User: The target is the ferrous iron transporter FeoA-like domain-containing protein from Marispirochaeta.

Target sequence: MESGINHPDHQLISLADVPPGAEVRIRSLRGGRGMRQRLLDLGVVPGEKIRVIRGGRGMPHVLMVKTSKIMLGHGIVRHILVSLSSSEDPPEEQN

Starting minibinder: MSAEEVQEEFSNILKKYGVDSKLLMIAQKGKKFEIGVFAKISKKLEKELRKLAKEMNVELFLYQ

Structure prediction before any mutation:
């Protein structure tokens, strides 16, 4: 109800702020060349959709990327910018 | 061996040298584990991490 917004400033957030269970689209990778290359090799690639299994403050962030499980310290997740792909979908027409 | 056991072992060594495990990445690809440490580390810590990786039979990626 509250978020009937259809414009873009909700599109780009840090993966660190993504709730568990969410599916997101990778938008940008920051950080050093080594970190970025490693993420790319694991399938964390701009344009890809990934699923966050666990996340949140004080907890490891766990992602499913294809068939790999990736555990990330929070110092890494803050370098990954995403959009919430389901929140970008058009409004529901049912009901 | 589980990803959580791998994380614990590497986190313990990092903590011993004052490096926060928030810069640690564990990727599990089937039975294979790949560990990334994305912090500037001393040569002494590097030797310890490589020793642990060999003992646990996991692949280690270090970045400075």
């Amino acid at each position: 109800m509250e978020s009937g917004i259809n414009h873009p400033d909700h599109q780009l957030i840090s993966l660190a702020d993504v709730p568990p269970g969410a599916e997101v689209r990778i938008r940008s990778l920051r950080g050093g060349r080594g970190m970025r290359q490693r993420l790319l090799d694991l399938g964390v690639v701009p344009g890809e959709k990934i699923r966050v299994i666990r996340g949140g403050r004080g907890m490891p962030h766990v992602l499913m990327v294809k068939t790999s499980k990736i555990m990330l310290g929070h110092g890494i997740v803050r370098h990954i910018l995403v959009s919430l792909s389901s929140s970008e979908d058009p409004p529901e027409e049912q009901n | 061996m589980s990803a959580e056991e791998v994380q614990e072992e590497f986190s313990n060594i990092l903590k011993k040298y004052g490096v926060d495990s928030k810069l640690l990445m564990i990727a599990q690809k089937g039975k294979k584990f790949e560990i990334g440490v994305f912090a500037k580390i001393s040569k002494k810590l590097e030797k310890e991490l490589r020793k642990l990786a060999k003992e646990m039979n996991v692949e280690l990626f270090l970045y400075q």

All structures and binding effects here are computed predictions, untested by experiment.

What does G36S, in the binder's second strand, do in the first trial?

Expert: The modelled interaction gets stronger. Glycine makes no steady target contact, whereas serine hydrogen-bonds to the target's R38, probably helping to hold that flexible side chain. The binder's M25 also trades target I76 for I70. G36S is carried into the parent, the best design so far.

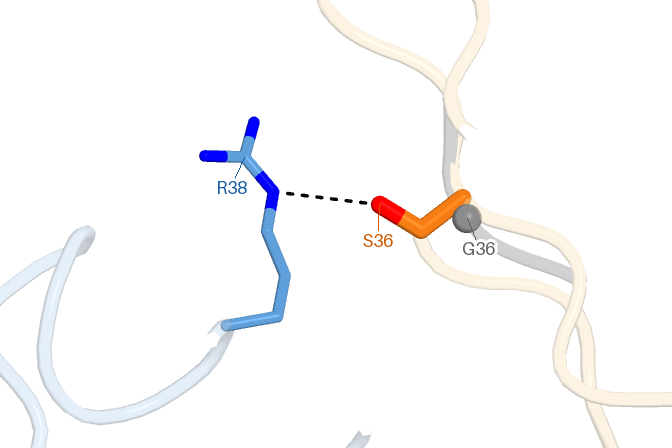
G36S beside target R38, with the old side chain gray, the new one orange and target residues blue. Here and below, any dashes link polar atoms that lie close in one sampled model; the text counts only contacts that most of the models share.

User: What about A3I, in the binder's first helix?

Expert: It is predicted to improve binding. Alanine only grazes the target's K69 and M71, while isoleucine rests against both. The extra nonpolar contact seems to outweigh binder E4 losing touch with M71. A3I joins the parent.

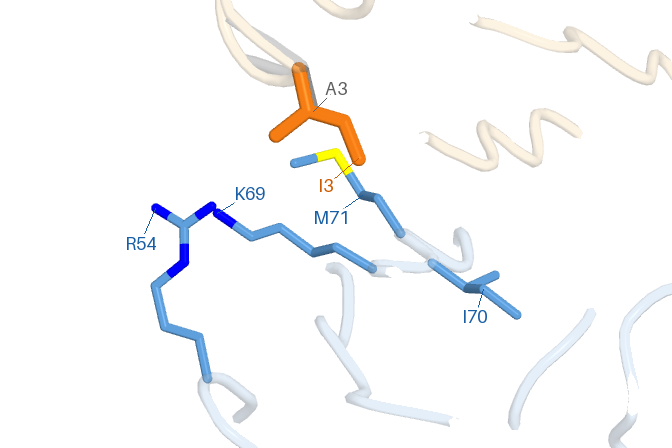
A3I with target R54, K69, I70 and M71.

User: And L23Y, in the loop before the binder's first strand?

Expert: Predicted binding is about the same. Leucine and tyrosine both lie against target G75, and the ring and hydroxyl find no new partner. The parent keeps L23.

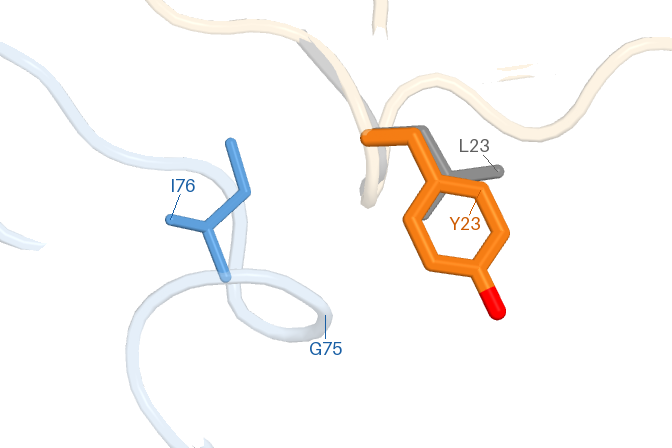
L23Y with target G75 and I76.

User: How does M25F, in that first strand, fare?

Expert: The modelled interaction gets much weaker, so M25 stays. Methionine sits among the target's R38, L39, L42, I70 and L72. Phenylalanine keeps those neighbors and adds I76, so lost contacts are not the explanation. A rigid ring may be too bulky for this largely hydrophobic pocket.

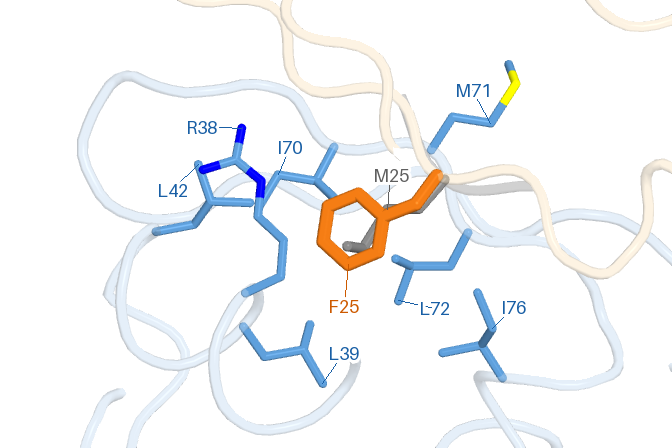
M25F amid target R38, L39, L42, I70, L72 and I76.

User: What happens with K22Y in the binder's loop plus K29G in its first strand?

Expert: Predicted binding hardly changes, although the pose shifts. K22 touches target H74 and G75, with a backbone hydrogen bond to G75; tyrosine instead meets M71 and G73, bonding to the G73 backbone. Glycine removes a positive charge near target R38.

Binder E8 gains a salt bridge to target R54, but binder I3 leaves K69 and M71, and binder L24 loses its backbone bond to G73. Gains and losses may cancel, and neither mutation is kept.

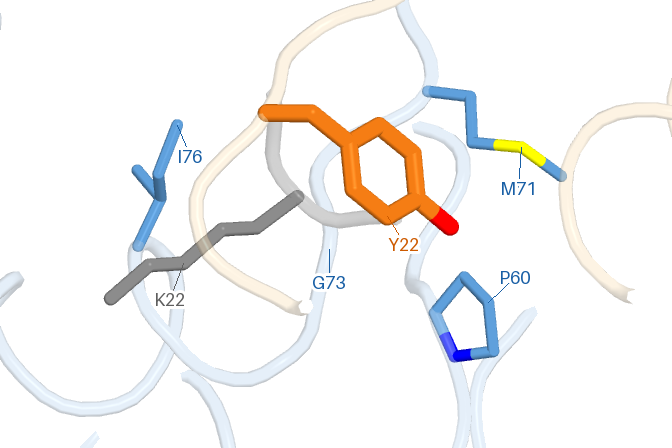
K22Y with target P60, M71, G73 and I76, the old binder overlaid on the new pose.

User: What does M25I do?

Expert: The modelled interaction holds roughly steady. Isoleucine keeps target L39 and L72 and adds I76, but gives up R38, L42 and I70, while binder K22 loses contact with H74 and G75. The pocket apparently tolerates a shorter, branched side chain. The parent is unchanged.

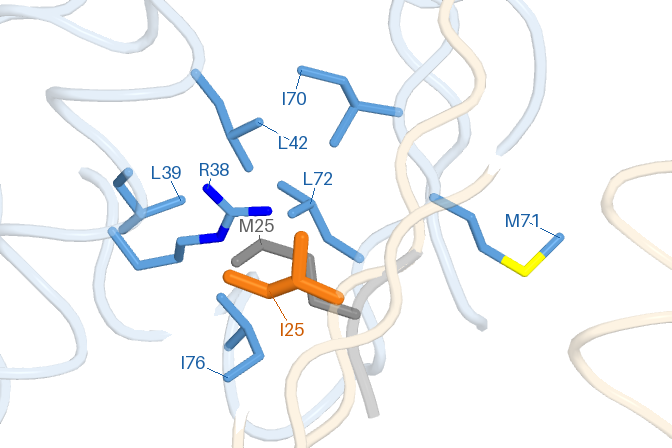
M25I amid target R38, L39, L42, I70, L72 and I76.

User: Suppose I3W is paired with Y63H, in the binder's third strand?

Expert: Together they are predicted to impair binding greatly. Tryptophan retains target M71 but loses K69, and histidine retains target G34 but loses R38. Binder K22 also leaves H74. The large indole may fit poorly where isoleucine sat, but the trial cannot separate the mutations. Both are dropped.

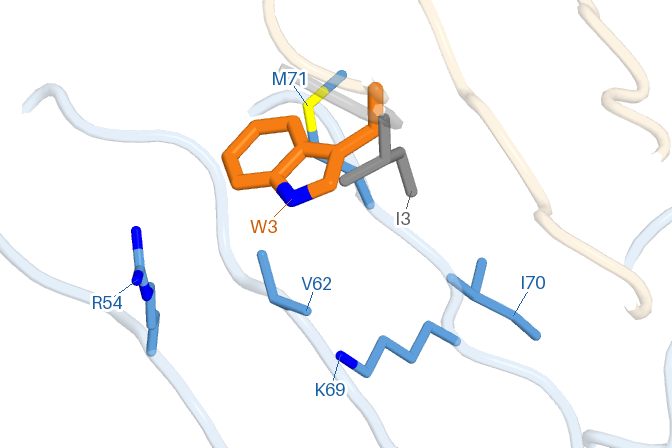
I3W with target R54, V62, K69, I70 and M71.

User: How about M25A?

Expert: There is little change in predicted binding. Alanine gives up methionine's pocket contacts and only brushes target M71, L72 and I76, and binder A27 loses target L42. The contacts do not explain why this costs so little. With isoleucine also tolerated, overfilling the pocket seems riskier than underfilling it. M25 remains.

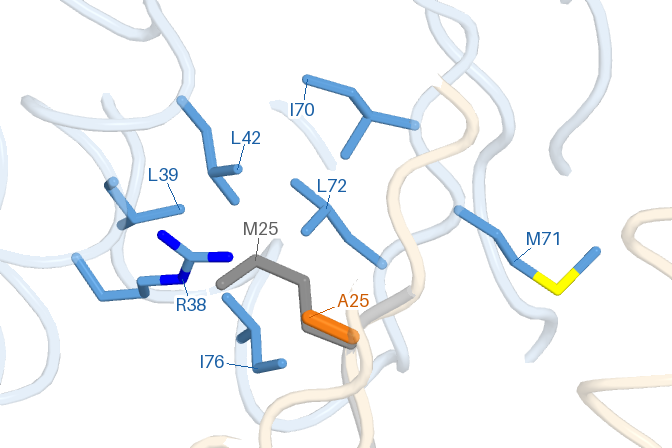
M25A amid target R38, L39, L42, I70, L72 and I76.

User: What about K29E with E34Q, in the binder's second strand?

Expert: The modelled interaction is about as strong as the parent's. Glutamate at 29 removes the like charge near target R38 and hydrogen-bonds to target T67. Glutamine at 34 reduces a salt bridge with R38 to a hydrogen bond. These effects could offset each other, and neither mutation is adopted.

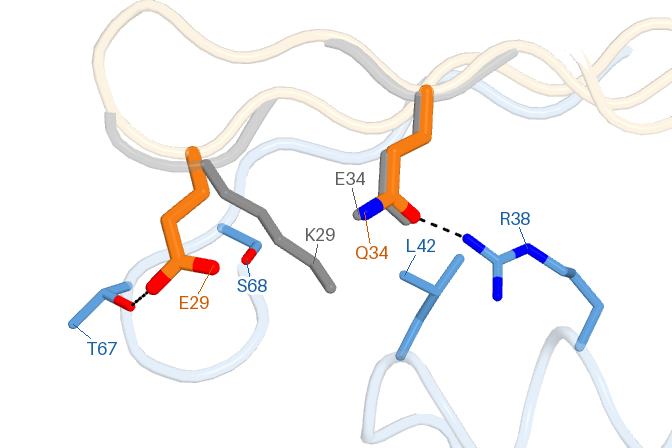
K29E and E34Q with target R38, L42, T67 and S68.

User: And Q7F, in the binder's first helix, with K22N?

Expert: The pair leaves predicted binding essentially level. Q7 touches target M71, while phenylalanine spreads across P60, M71 and G73, and binder E4 regains M71. Asparagine at 22 keeps target H74 and the backbone bond to G75, but no longer nestles against G75. A gain at one position might mask a loss at the other. The parent stands.

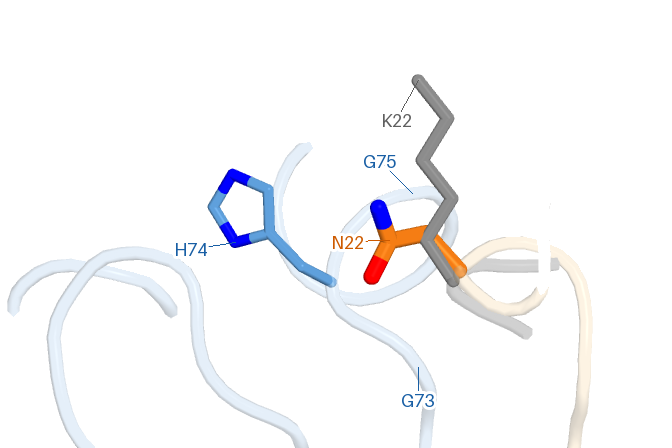
K22N with target G73, H74 and G75.

User: What does Q7T do alone?

Expert: It makes no clear difference to the modelled interaction. Threonine touches target M71 as glutamine does, and binder L24 picks up M71 too. One small polar contact seems as good as another here, and Q7T is not kept.

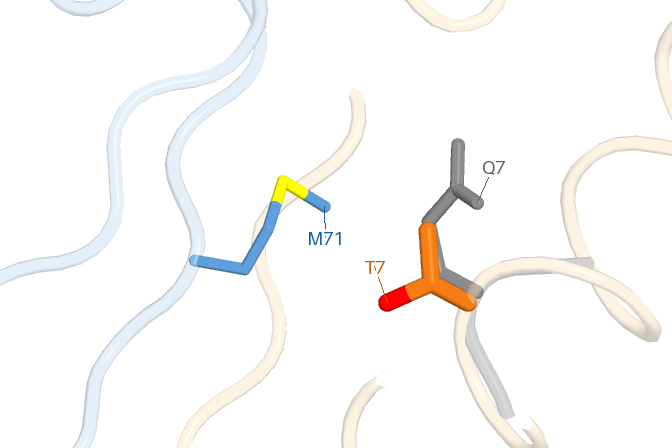
Q7T beside target M71.

User: And Y63N?

Expert: Predicted binding stays close to the parent's. Tyrosine leans on target G34 and R38, which the shorter asparagine scarcely reaches. That suggests the ring contributes little. Y63N is set aside.

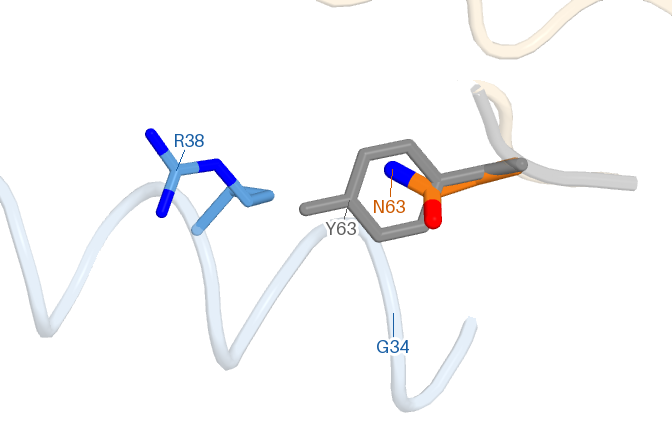
Y63N with target G34 and R38.

User: How do I3M and A27T, in the binder's first strand, do together?

Expert: The modelled interaction gets weaker. Methionine preserves isoleucine's contacts with target K69 and M71. A27 fits against target L42, whereas threonine only skims L42 and the nearby R38, S68, K69 and I70. Binder K22 also loses some contact with G75. A branched, polar residue may sit awkwardly at 27, though I3M could share the blame. Both are discarded.

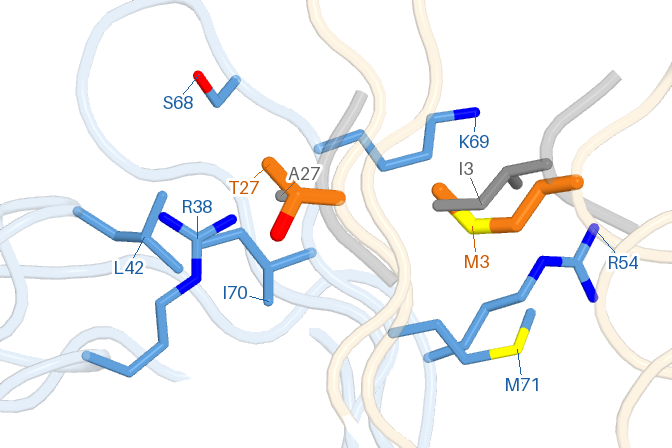
I3M and A27T with target R38, L42, K69, I70 and M71.

User: What about A27K with E34V?

Expert: A large drop in binding is predicted. Lysine reaches target L42, S68 and I70 and hydrogen-bonds to the L42 backbone, but brings a charge into fairly nonpolar surroundings. Valine cannot form glutamate's salt bridge with target R38, and binder F38 loses target I76. Either mutation could be responsible, and neither is kept.

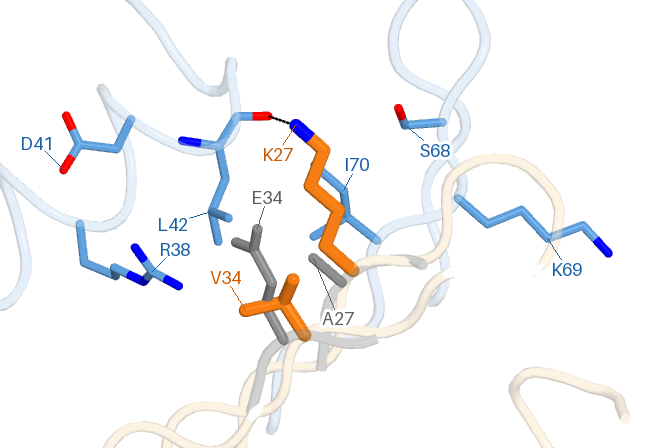
A27K and E34V with target R38, D41, L42, S68 and I70.

User: What happens when Q7F is combined with Y63I?

Expert: The modelled interaction gets stronger. Phenylalanine again extends from target M71 to P60 and G73, a surface suited to a flat nonpolar ring, while isoleucine maintains tyrosine's contacts with target G34 and R38. Binder E4 regains M71, and binder K22 adds a backbone bond to target I76. Q7F brought no net gain alongside K22N, and neither mutation is tried alone, so the credit belongs to the pair. Both enter the parent.

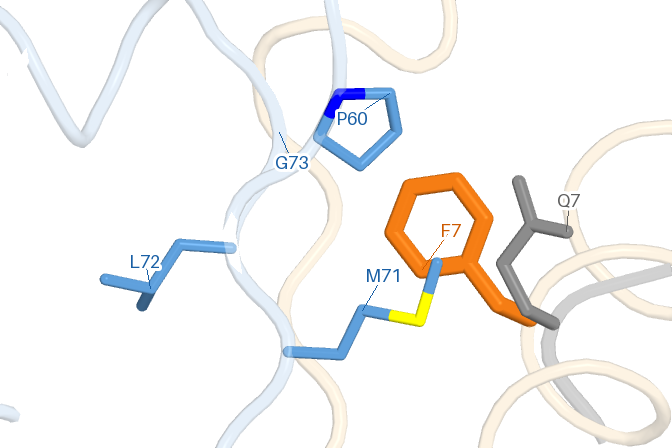
Q7F with target P60, M71, L72 and G73.

User: Does K29I change anything?

Expert: Not appreciably, in predicted binding. In this parent, lysine makes only glancing contact with target L42 and S68, and so does isoleucine. The position seems peripheral, and K29 stays.

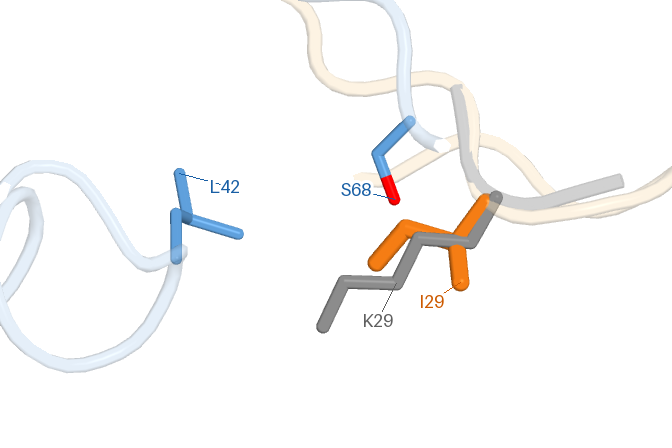
K29I with target L42 and S68.

User: How about I3H with F38L, in the loop after the binder's second strand?

Expert: This combination is predicted to impair binding. Histidine keeps target K69 and M71 and hydrogen-bonds to the K69 backbone, but loses I70. Binder F38 covers target M35, R38 and I76, while leucine reaches only M35. Backbone bonds from binder K22 to I76 and binder Q28 to K69 also vanish. Reduced nonpolar coverage and looser backbone pairing may both matter. The parent is retained.

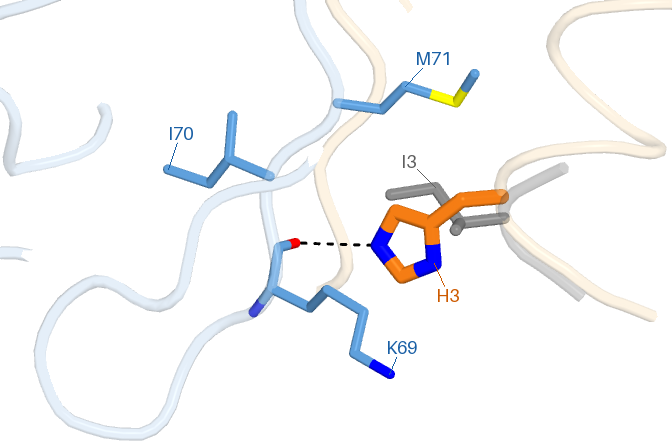
I3H with target K69, I70 and M71.

User: And F38M with F61L, in the binder's third strand?

Expert: The modelled interaction weakens. Methionine still meets target M35, R38 and I76, and leucine still meets target R38, while binder M25 trades I70 for I76. The contacts explain little, but aromatic rings can stack against arginine's charged group, and this pair removes both rings. The phenylalanines stay.

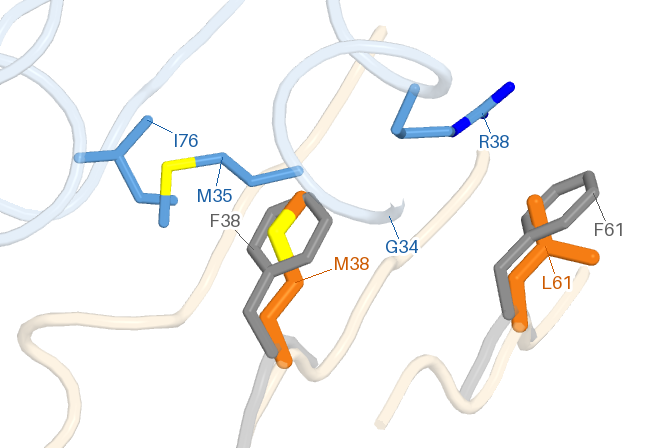
F38M and F61L with target G34, M35, R38 and I76.

User: What does I26K, in the binder's first strand, do?

Expert: Predicted binding gets weaker. I26 makes a backbone hydrogen bond to target M71; lysine loses it and lies against target L42, S68 and I70 instead. Binder S21 and L23 now bond to the backbone of target G75 and G73, which suggests the strand has slipped out of register. Binder I3, E4 and F7 each lose contact as well. I26K is not carried forward.

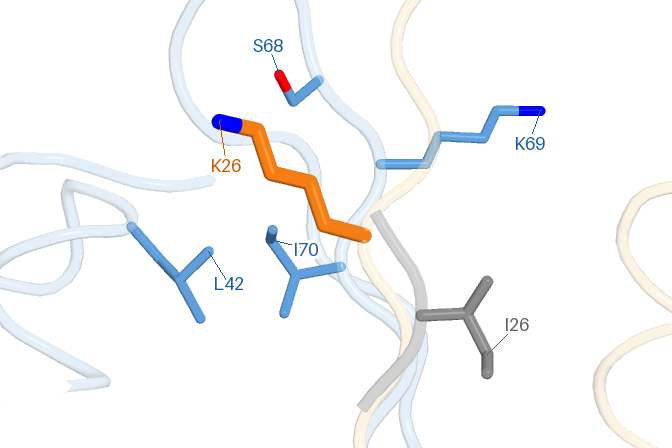
I26K with target L42, S68, K69 and I70, the old binder overlaid on the new pose.

User: Which design is best overall, and what does this target want?

Expert: The best carries A3I, Q7F, G36S and Y63I. It is predicted to bind far better than the start, with a confidently modelled interface.

Final sequence: MSIEEVFEEFSNILKKYGVDSKLLMIAQKGKKFEISVFAKISKKLEKELRKLAKEMNVELFLIQ

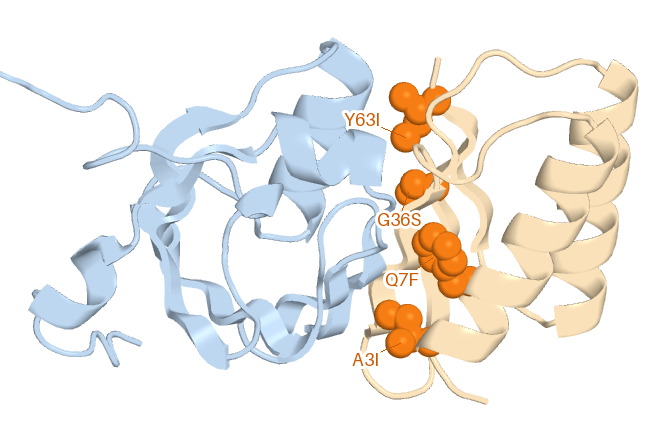
The final complex, with the target pale blue, the binder pale orange and side chains that differ from the start as orange spheres.

The predictions favor a binder strand paired with the target's edge, through backbone bonds from binder K22, L24, I26 and Q28 to target G75 and I76, G73, M71 and K69, respectively. Beside it, they favor nonpolar cover from the helix: isoleucine at 3 over target K69, I70 and M71, and phenylalanine at 7 over P60, M71 and G73, the latter supported only together with I63.

Around target R38, the favored arrangement is a small hydrogen-bonding serine at binder position 36, glutamate at 34 and aromatic rings at 38 and 61, though the evidence for those last three comes from paired mutations. Binder position 25 accepts methionine, isoleucine or alanine, while 23 and 29 appear tolerant.

The predictions argue against phenylalanine at 25 and lysine at 26. Less certainly, since these changes came in pairs, they discourage replacing I3 or enlarging A27.